Side-chain changes in a nanobody against a DUF7716 domain-containing protein

The starting design was a 124-residue nanobody, modelled against a DUF7716 domain-containing protein from Bacillota. All structures and binding effects described here were predicted by computation, not measured.

Target: MEKLIDLREVLVNVEKFSWEDSLFLPPTETWSLDTNCAILNTDDLDDEEEPRFAIDNNLKDALTIQDVQGVVMNIREQHPECTDDDLLKALLHYYQHDAFIVL

Starting design: QVQLQESGGGLVQAGGSLRLSCAASGRRVRSRAMGWFRQAPGKEREFVAAIRSNGGSTYDADSVKGRFAISRDNAKNTVYLQMNSLKPEDTAVYYCAATKSRSIDVDPEKYKYWGQGTQVTVSS

Structure prediction before any mutation:
């Protein structure tokens, strides 16, 4: 069921979400752990098409869940006791720099 | 939807070269890591090479390192596999594949989209 969830929920529980889906976030890069986001499937969409739920909630296709799973796995390998804030920093770095964060 | 179409396969003598192409189209194809896999008759599909979505890094299987080079041209939505110093054991159907991620993966189960394949036959 399509719904808004906190970015924290996605990052902390990323393994529970399908790698085939995409993470949709507000169009600004000032995301926080409390940012509302959605996980939506885009497999049946054309390049310019956006899910109705994303349009209605002003969300953009930011990263795939496969990307997010890789980010979380990477930072946990570097810092097994990483905090929720560490997860967020790793996600932002990956999005902005197109590379995994290096601690 | 993402579609991938390979071309450039054929028959070549051992020691020769071929360049495979993969035309990609569809949603966010420039944001996907791309890979080449191959499958010989009676064998499992084998990783050959992969390239990050932005082209900034590549990874080659040990069996082809130094002989094959993957590259991409995002302006043309095309991925290439330059194959040099070909050997009879390189004979296989070569598949282009795309992840959903920007990042390289060697595991074929992490590739959502696959082309139909192109035959490469290396004769002695």

Numbering runs sequentially along each chain, without an antibody scheme. The nanobody sat on a largely acidic surface. In CDR1, Arg27 and Arg28 formed salt bridges with target Asp61, and in CDR2, Arg52 and Asn54 met target Asp98. CDR3 ran past target Trp19, Thr64, Gln66, Asp67 and Tyr94, with Lys100 and Lys112 pairing with target Asp43. Every change was made in the binder, and each design was compared with the template, meaning the best design up to that point.

Tyrosine in place of Gly26, with lysine in place of Arg27, left the score about level. Position 26 only grazed target Asp47 either way. Lys27 touched that aspartate but lacked the arginine's salt bridges to target Glu50 and Asp61, which suggested these bridges were dispensable. The template stayed.

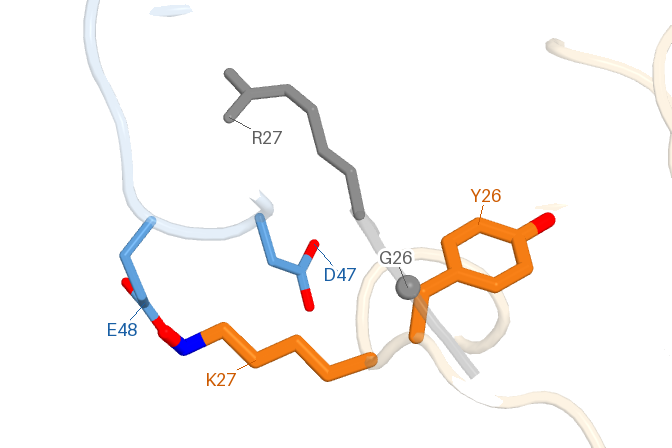
Gly26 to tyrosine and Arg27 to lysine near target Asp47 and Glu48, with the old binder laid onto the new pose, old side chains gray, new ones orange and target residues blue. The close-ups each come from a single predicted structure, whose polar contacts are dashed; a bond that most other predictions lack is treated as absent in the text.

Isoleucine in place of Val29 and valine in place of Thr99 gave a far inferior design with no reliable pose. Val29 had made no steady contact and Thr99 had only brushed target Gln66, so the contacts did not explain the drop.

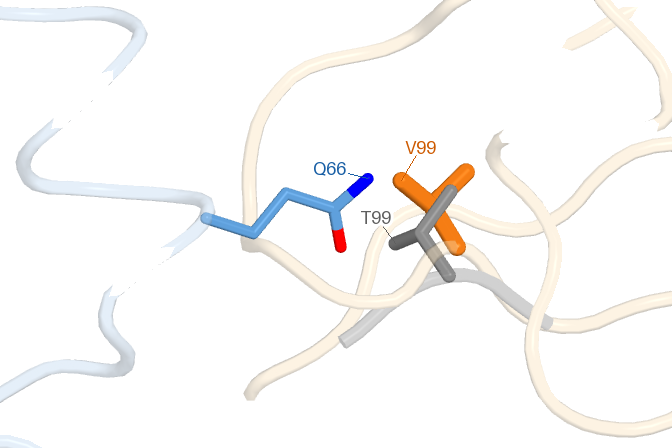
Thr99 to valine near target Gln66, with the variant laid onto the earlier design's pose.

With phenylalanine in place of Ser101 and histidine in place of Ser103, the design was inferior by the score. Phe101 still lay against target Gln66 and Asp67 but lost the serine's hydrogen bonds to them. His103 bonded to target Tyr94 and rested on target Phe100, while Arg52 lost its salt bridge to target Asp98. The polar losses may have outweighed the added packing.

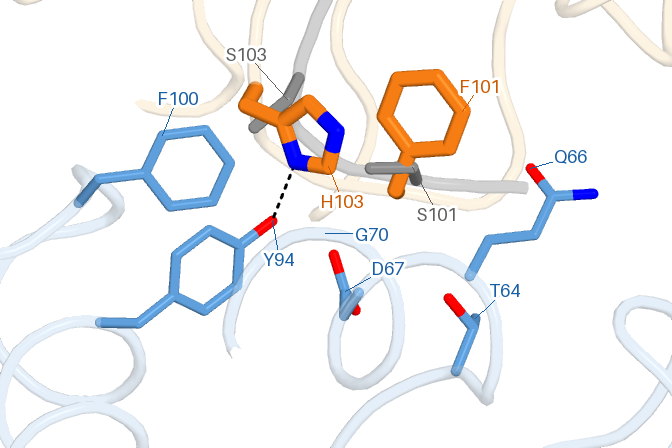
Ser101 to phenylalanine and Ser103 to histidine, with target Gln66, Asp67, Tyr94 and Phe100.

Phenylalanine in place of Lys100, together with threonine in place of Lys112, proved far inferior, and the binder could not be placed with confidence. Both lysines had lain against target Trp19 and paired with target Asp43, and Lys112 also with target Glu20. Removing both charges, or crowding in a rigid ring, could have been responsible.

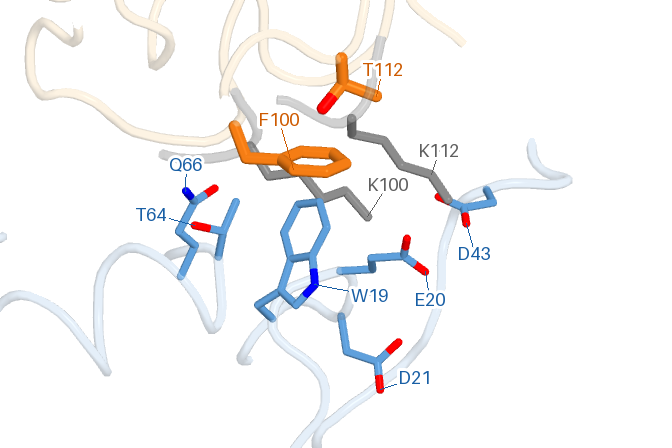
Lys100 to phenylalanine and Lys112 to threonine, with target Trp19, Glu20 and Asp43.

Alanine in place of Gly26 and histidine in place of Arg102 also made a far inferior design with an uncertain pose. Arg102 had packed against target Tyr94, bonded to its backbone and formed a salt bridge with target Asp98. Histidine is shorter and mostly neutral, and since position 26 had accepted tyrosine, losing the arginine seemed the likelier cause.

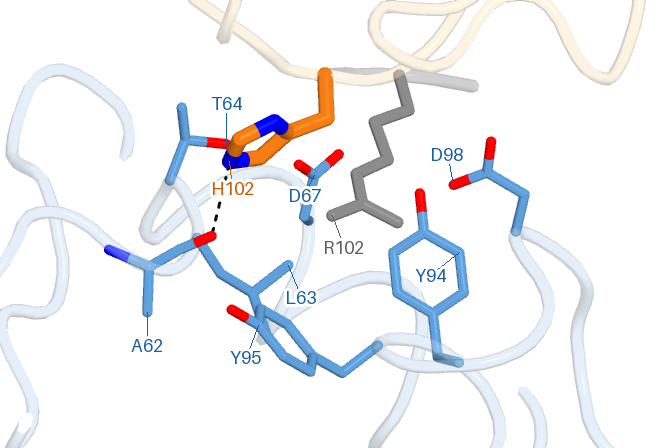
Arg102 to histidine, with target Asp67, Tyr94, Tyr95 and Asp98.

The design with serine in place of Asn54 and valine in place of Thr99 scored as inferior. The shorter serine lost the hydrogen bond to target Asp98. Val99 brushed target Gln66 as threonine had, but neighbouring Lys100 lost its backbone bond to target Thr64. Both designs carrying Val99 had fallen, hinting that threonine helped to set the loop.

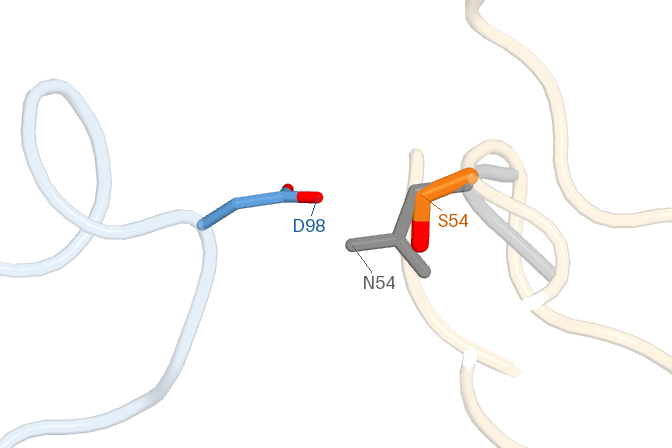
Asn54 to serine beside target Asp98.

Serine in place of Arg30 and tryptophan in place of Ser103 were far inferior by the score and left no trustworthy pose. Arg30 had no steady partner, whereas Ser103 had hydrogen-bonded to target Tyr94. The large indole may not have fitted there.

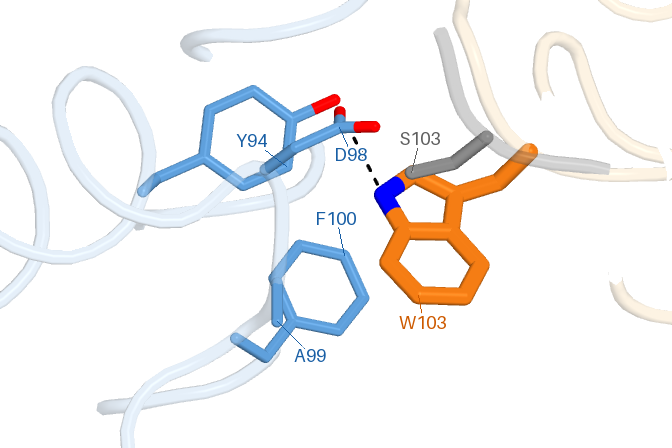
Ser103 to tryptophan, with target Tyr94, Asp98 and Phe100.

Phenylalanine in place of Ser103, with proline in place of Asp105, was superior by the score. Phe103 gave up the bond to target Tyr94 and settled against target Gln66, Asp67, Gly70 and Phe100, where glycine's lack of a side chain plausibly left room for a ring. Pro105 only skimmed target Gln66, but may have stiffened the loop, and it removed a negative charge near an acidic surface. Both changes entered the template.

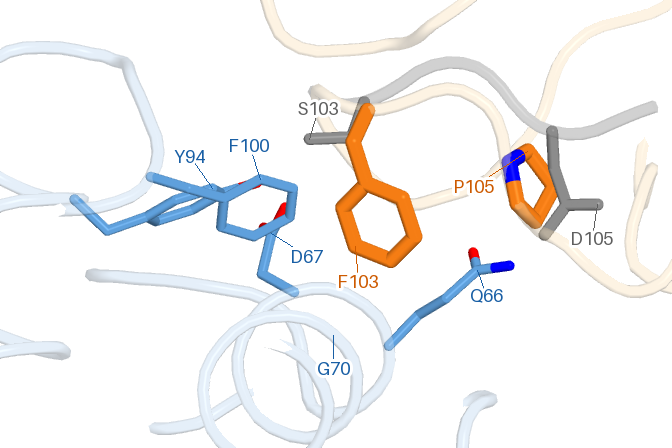
Ser103 to phenylalanine and Asp105 to proline, with target Gln66, Asp67, Gly70 and Phe100.

Asparagine in place of Ser101 and serine in place of Phe103 produced a far inferior design without a dependable pose. Returning to serine removed the ring's packing. Yet the starting design had held its pose with Ser103, so Asn101 may also have disturbed the close approach to target Gln66 and Asp67.

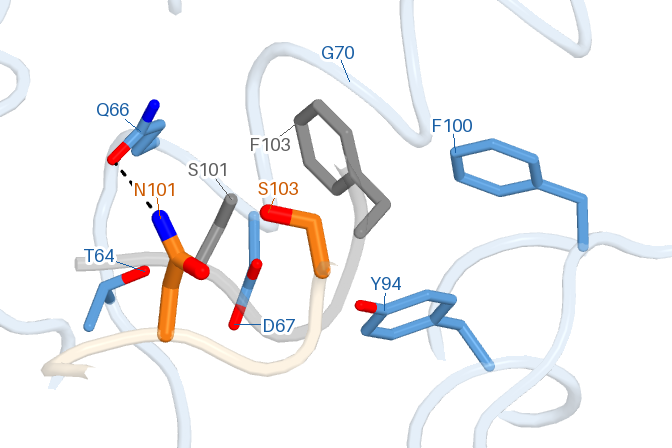
Ser101 to asparagine and Phe103 to serine, with target Gln66, Asp67 and Gly70.

Arginine in place of Phe103 and serine in place of Pro105 came out far inferior. Arg103 lay against target Tyr94 and Phe100 but no longer covered target Gln66, Asp67 and Gly70, and Ser105 made no steady contact. Extra positive charge apparently could not make up for the ring and the proline.

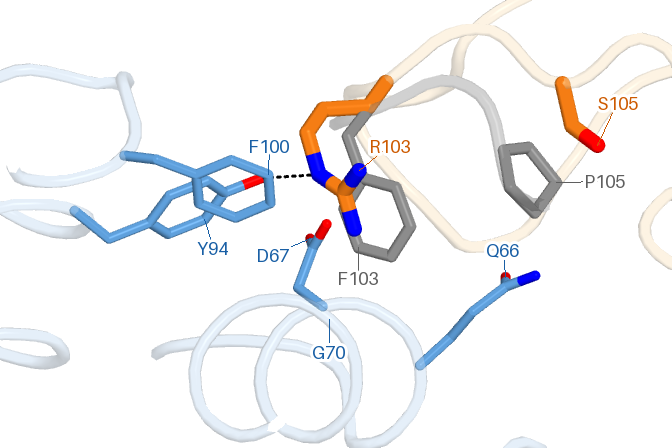
Phe103 to arginine and Pro105 to serine, with target Gln66, Gly70, Tyr94 and Phe100.

With arginine in place of Pro105 and methionine in place of Tyr113, the score was again far inferior. Arg105 gained a hydrogen bond to the backbone of target Gln66, but Met113 could not replace the tyrosine's bond to target Asp43. Phe103 also slipped off target Gln66 and Lys110 off target Trp19, consistent with a shifted CDR3.

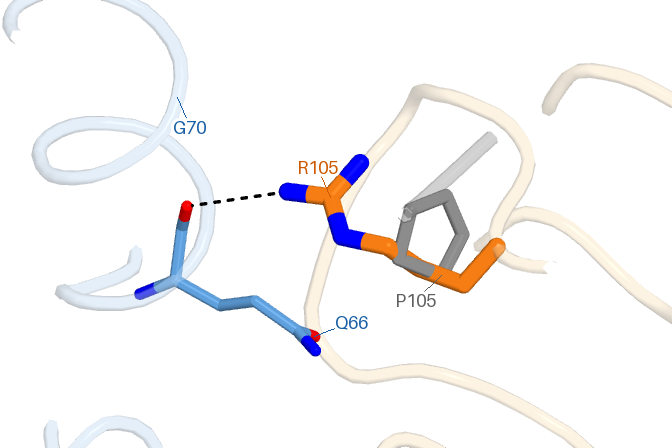
Pro105 to arginine, with target Gln66 and Gly70.

Arginine in place of Ser31 and leucine in place of Lys100 yielded a superior design. Position 31 had no steady contact before or after. Leu100 lost the salt bridge to target Asp43 but kept the packing against target Trp19, Glu20, Thr64 and Gln66, and the backbone bonds to the latter two. This site seemed to value an aliphatic side chain more than a charge. Both changes were carried forward.

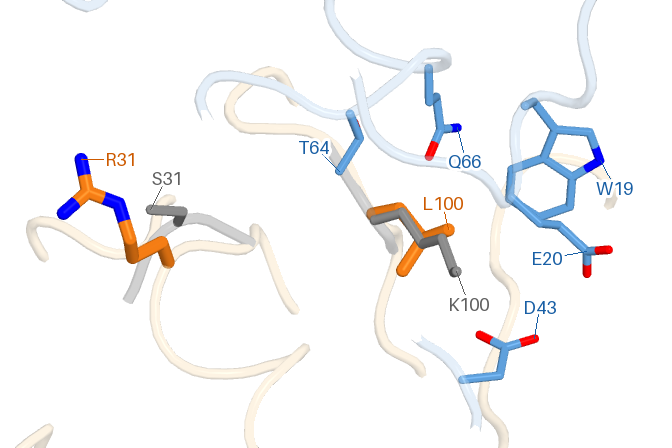
Lys100 to leucine and Ser31 to arginine, with target Trp19, Glu20, Thr64 and Gln66.

Asparagine in place of Ser101, paired with histidine in place of Arg102, was far inferior and had no convincing pose. The original residues had made backbone bonds to target Gln66 and Asp67, with the arginine also reaching target Tyr94, Tyr95 and Asp98. Each change had already appeared in a design that lost its pose, though neither was tested alone.

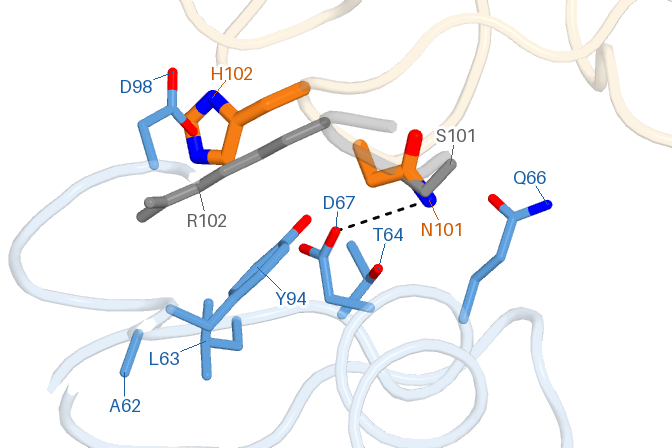
Ser101 to asparagine and Arg102 to histidine, with target Gln66, Asp67, Tyr94 and Asp98.

Serine in place of both Arg30 and Arg52 scored as superior, and this design became the template. Position 30 still had no steady partner, and Ser52 gave up all of the arginine's contacts with target Asp98. Meanwhile Arg27 gained packing against target Thr42 and Leu45, so the binder may have settled differently, but the contacts did not clearly explain the gain. The tolerance of Ser30 also pointed to Trp103 as the earlier problem.

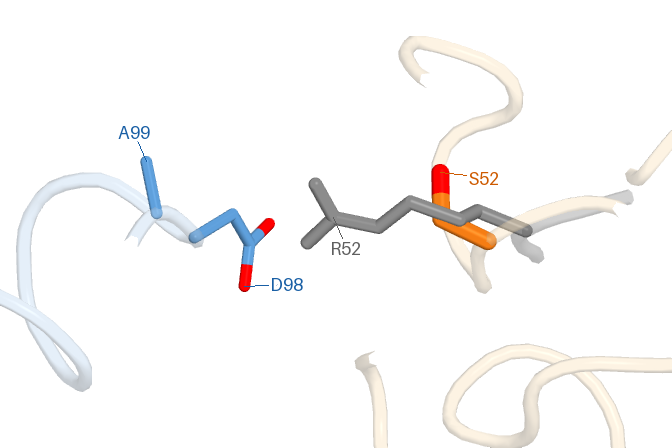
Arg52 to serine, with target Asp98 and Ala99.

Tyrosine in place of Phe103 and isoleucine in place of Lys110 gave an inferior score. Tyr103 bonded to the backbone of target Gln66 and kept most of the ring's packing, except against target Asp67. Ile110 touched target Gln66 but lost the backbone bond to it and the contact with target Trp19. Either change could have carried the cost.

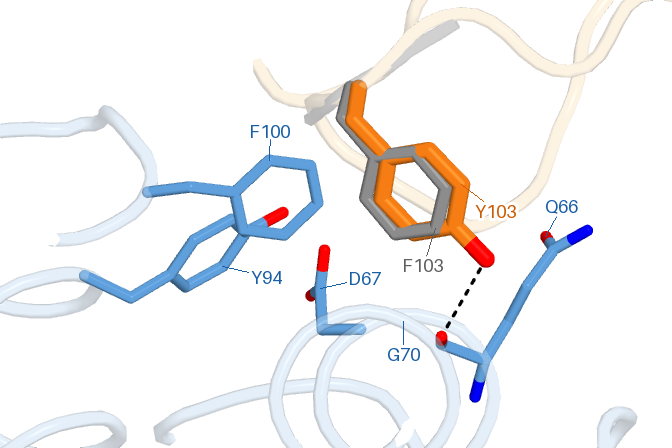
Phe103 to tyrosine, with target Gln66, Asp67, Gly70, Tyr94 and Phe100.

Glutamine in place of Lys110, with proline in place of Lys112, was likewise inferior. Gln110 kept the backbone bond to target Gln66 but left target Trp19. Pro112 still touched that tryptophan but could not form salt bridges with target Glu20 and Asp43. Lysine probably suited this patch by offering both a hydrocarbon stem and a charged tip.

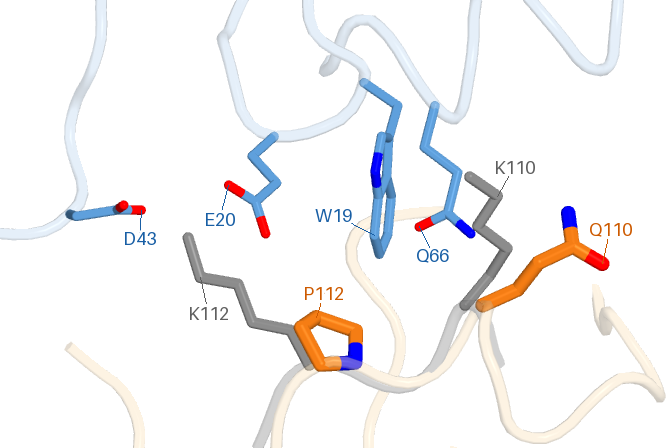
Lys110 to glutamine and Lys112 to proline, with target Trp19, Glu20, Asp43 and Gln66.

Serine in place of Arg31 and histidine in place of Asn54 made little difference to the score. In the template, Arg31 had come to bond with the backbone of target Asp61, and serine lost this bond. His54 packed against and bonded to target Asp98, which Asn54 by then only grazed. The effects may have cancelled or both been small, and the template stayed.

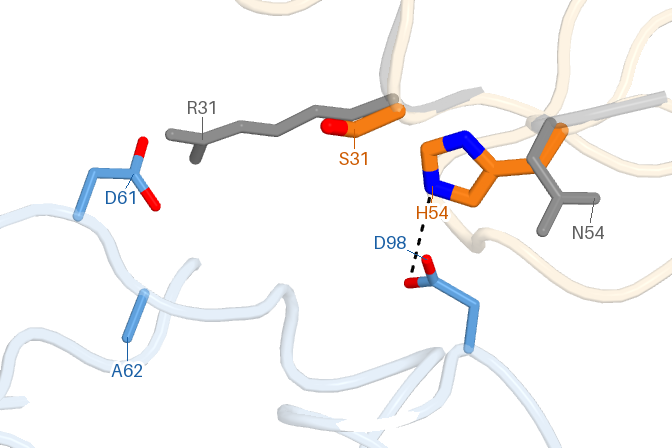
Arg31 to serine and Asn54 to histidine, with target Asp61 and Asp98.

With glutamine in place of Arg31 and valine in place of Glu109, the design was roughly equal by the score and was not adopted. Gln31 lost the bond to the backbone of target Asp61, but Arg28 took one up. Position 109 barely met target Trp19 with either residue. Arg31 thus looked replaceable, suggesting that Leu100 had supplied the gain when they arrived together.

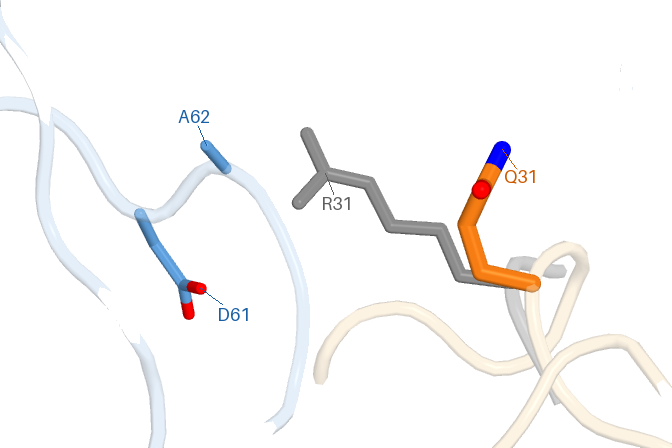
Arg31 to glutamine, with target Asp61 and Ala62.

The best design overall carried Ser30, Arg31, Ser52, Leu100, Phe103 and Pro105. It was far superior to the start by the score, with a confidently predicted interface.

Final design: QVQLQESGGGLVQAGGSLRLSCAASGRRVSRRAMGWFRQAPGKEREFVAAISSNGGSTYDADSVKGRFAISRDNAKNTVYLQMNSLKPEDTAVYYCAATLSRFIPVDPEKYKYWGQGTQVTVSS

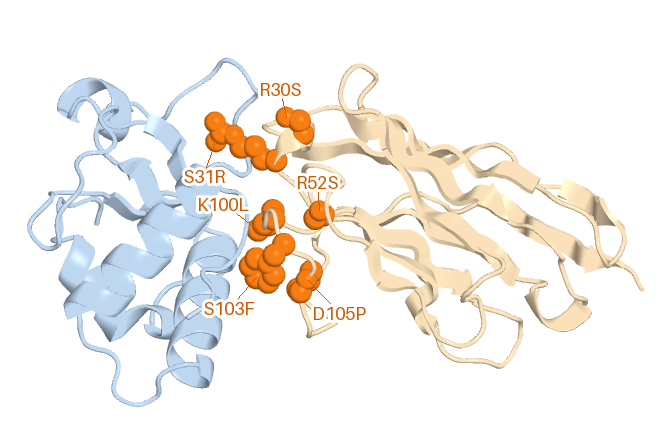
The whole final complex, with the target pale blue, the binder pale orange and side chains that differ from the start as orange spheres.

The predictions favored an interface carried by CDR3, with its backbone bonded to target Thr64, Gln66 and Asp67. Along that loop they favored leucine at 100 against target Trp19, a small serine at 101, arginine at 102 reaching target Tyr94 and Asp98, and phenylalanine at 103 over target Gly70 and Phe100, accompanied by proline at 105. They also favored lysines at 110 and 112 beside target Trp19, the latter pairing with target Glu20 and Asp43. CDR1 arginines met the target's acidic residues but appeared more replaceable, and Arg30 and Arg52 were not needed.

Because changes came in pairs, the warnings were less certain for any single residue. The predictions disfavored designs with valine at 99, phenylalanine at 100, larger residues at 101, histidine at 102, or tryptophan or arginine at 103, as well as those that gave up Pro105, Lys110 or Lys112. Even on this acidic target, they favored a close fit in CDR3 over simply adding positive charge.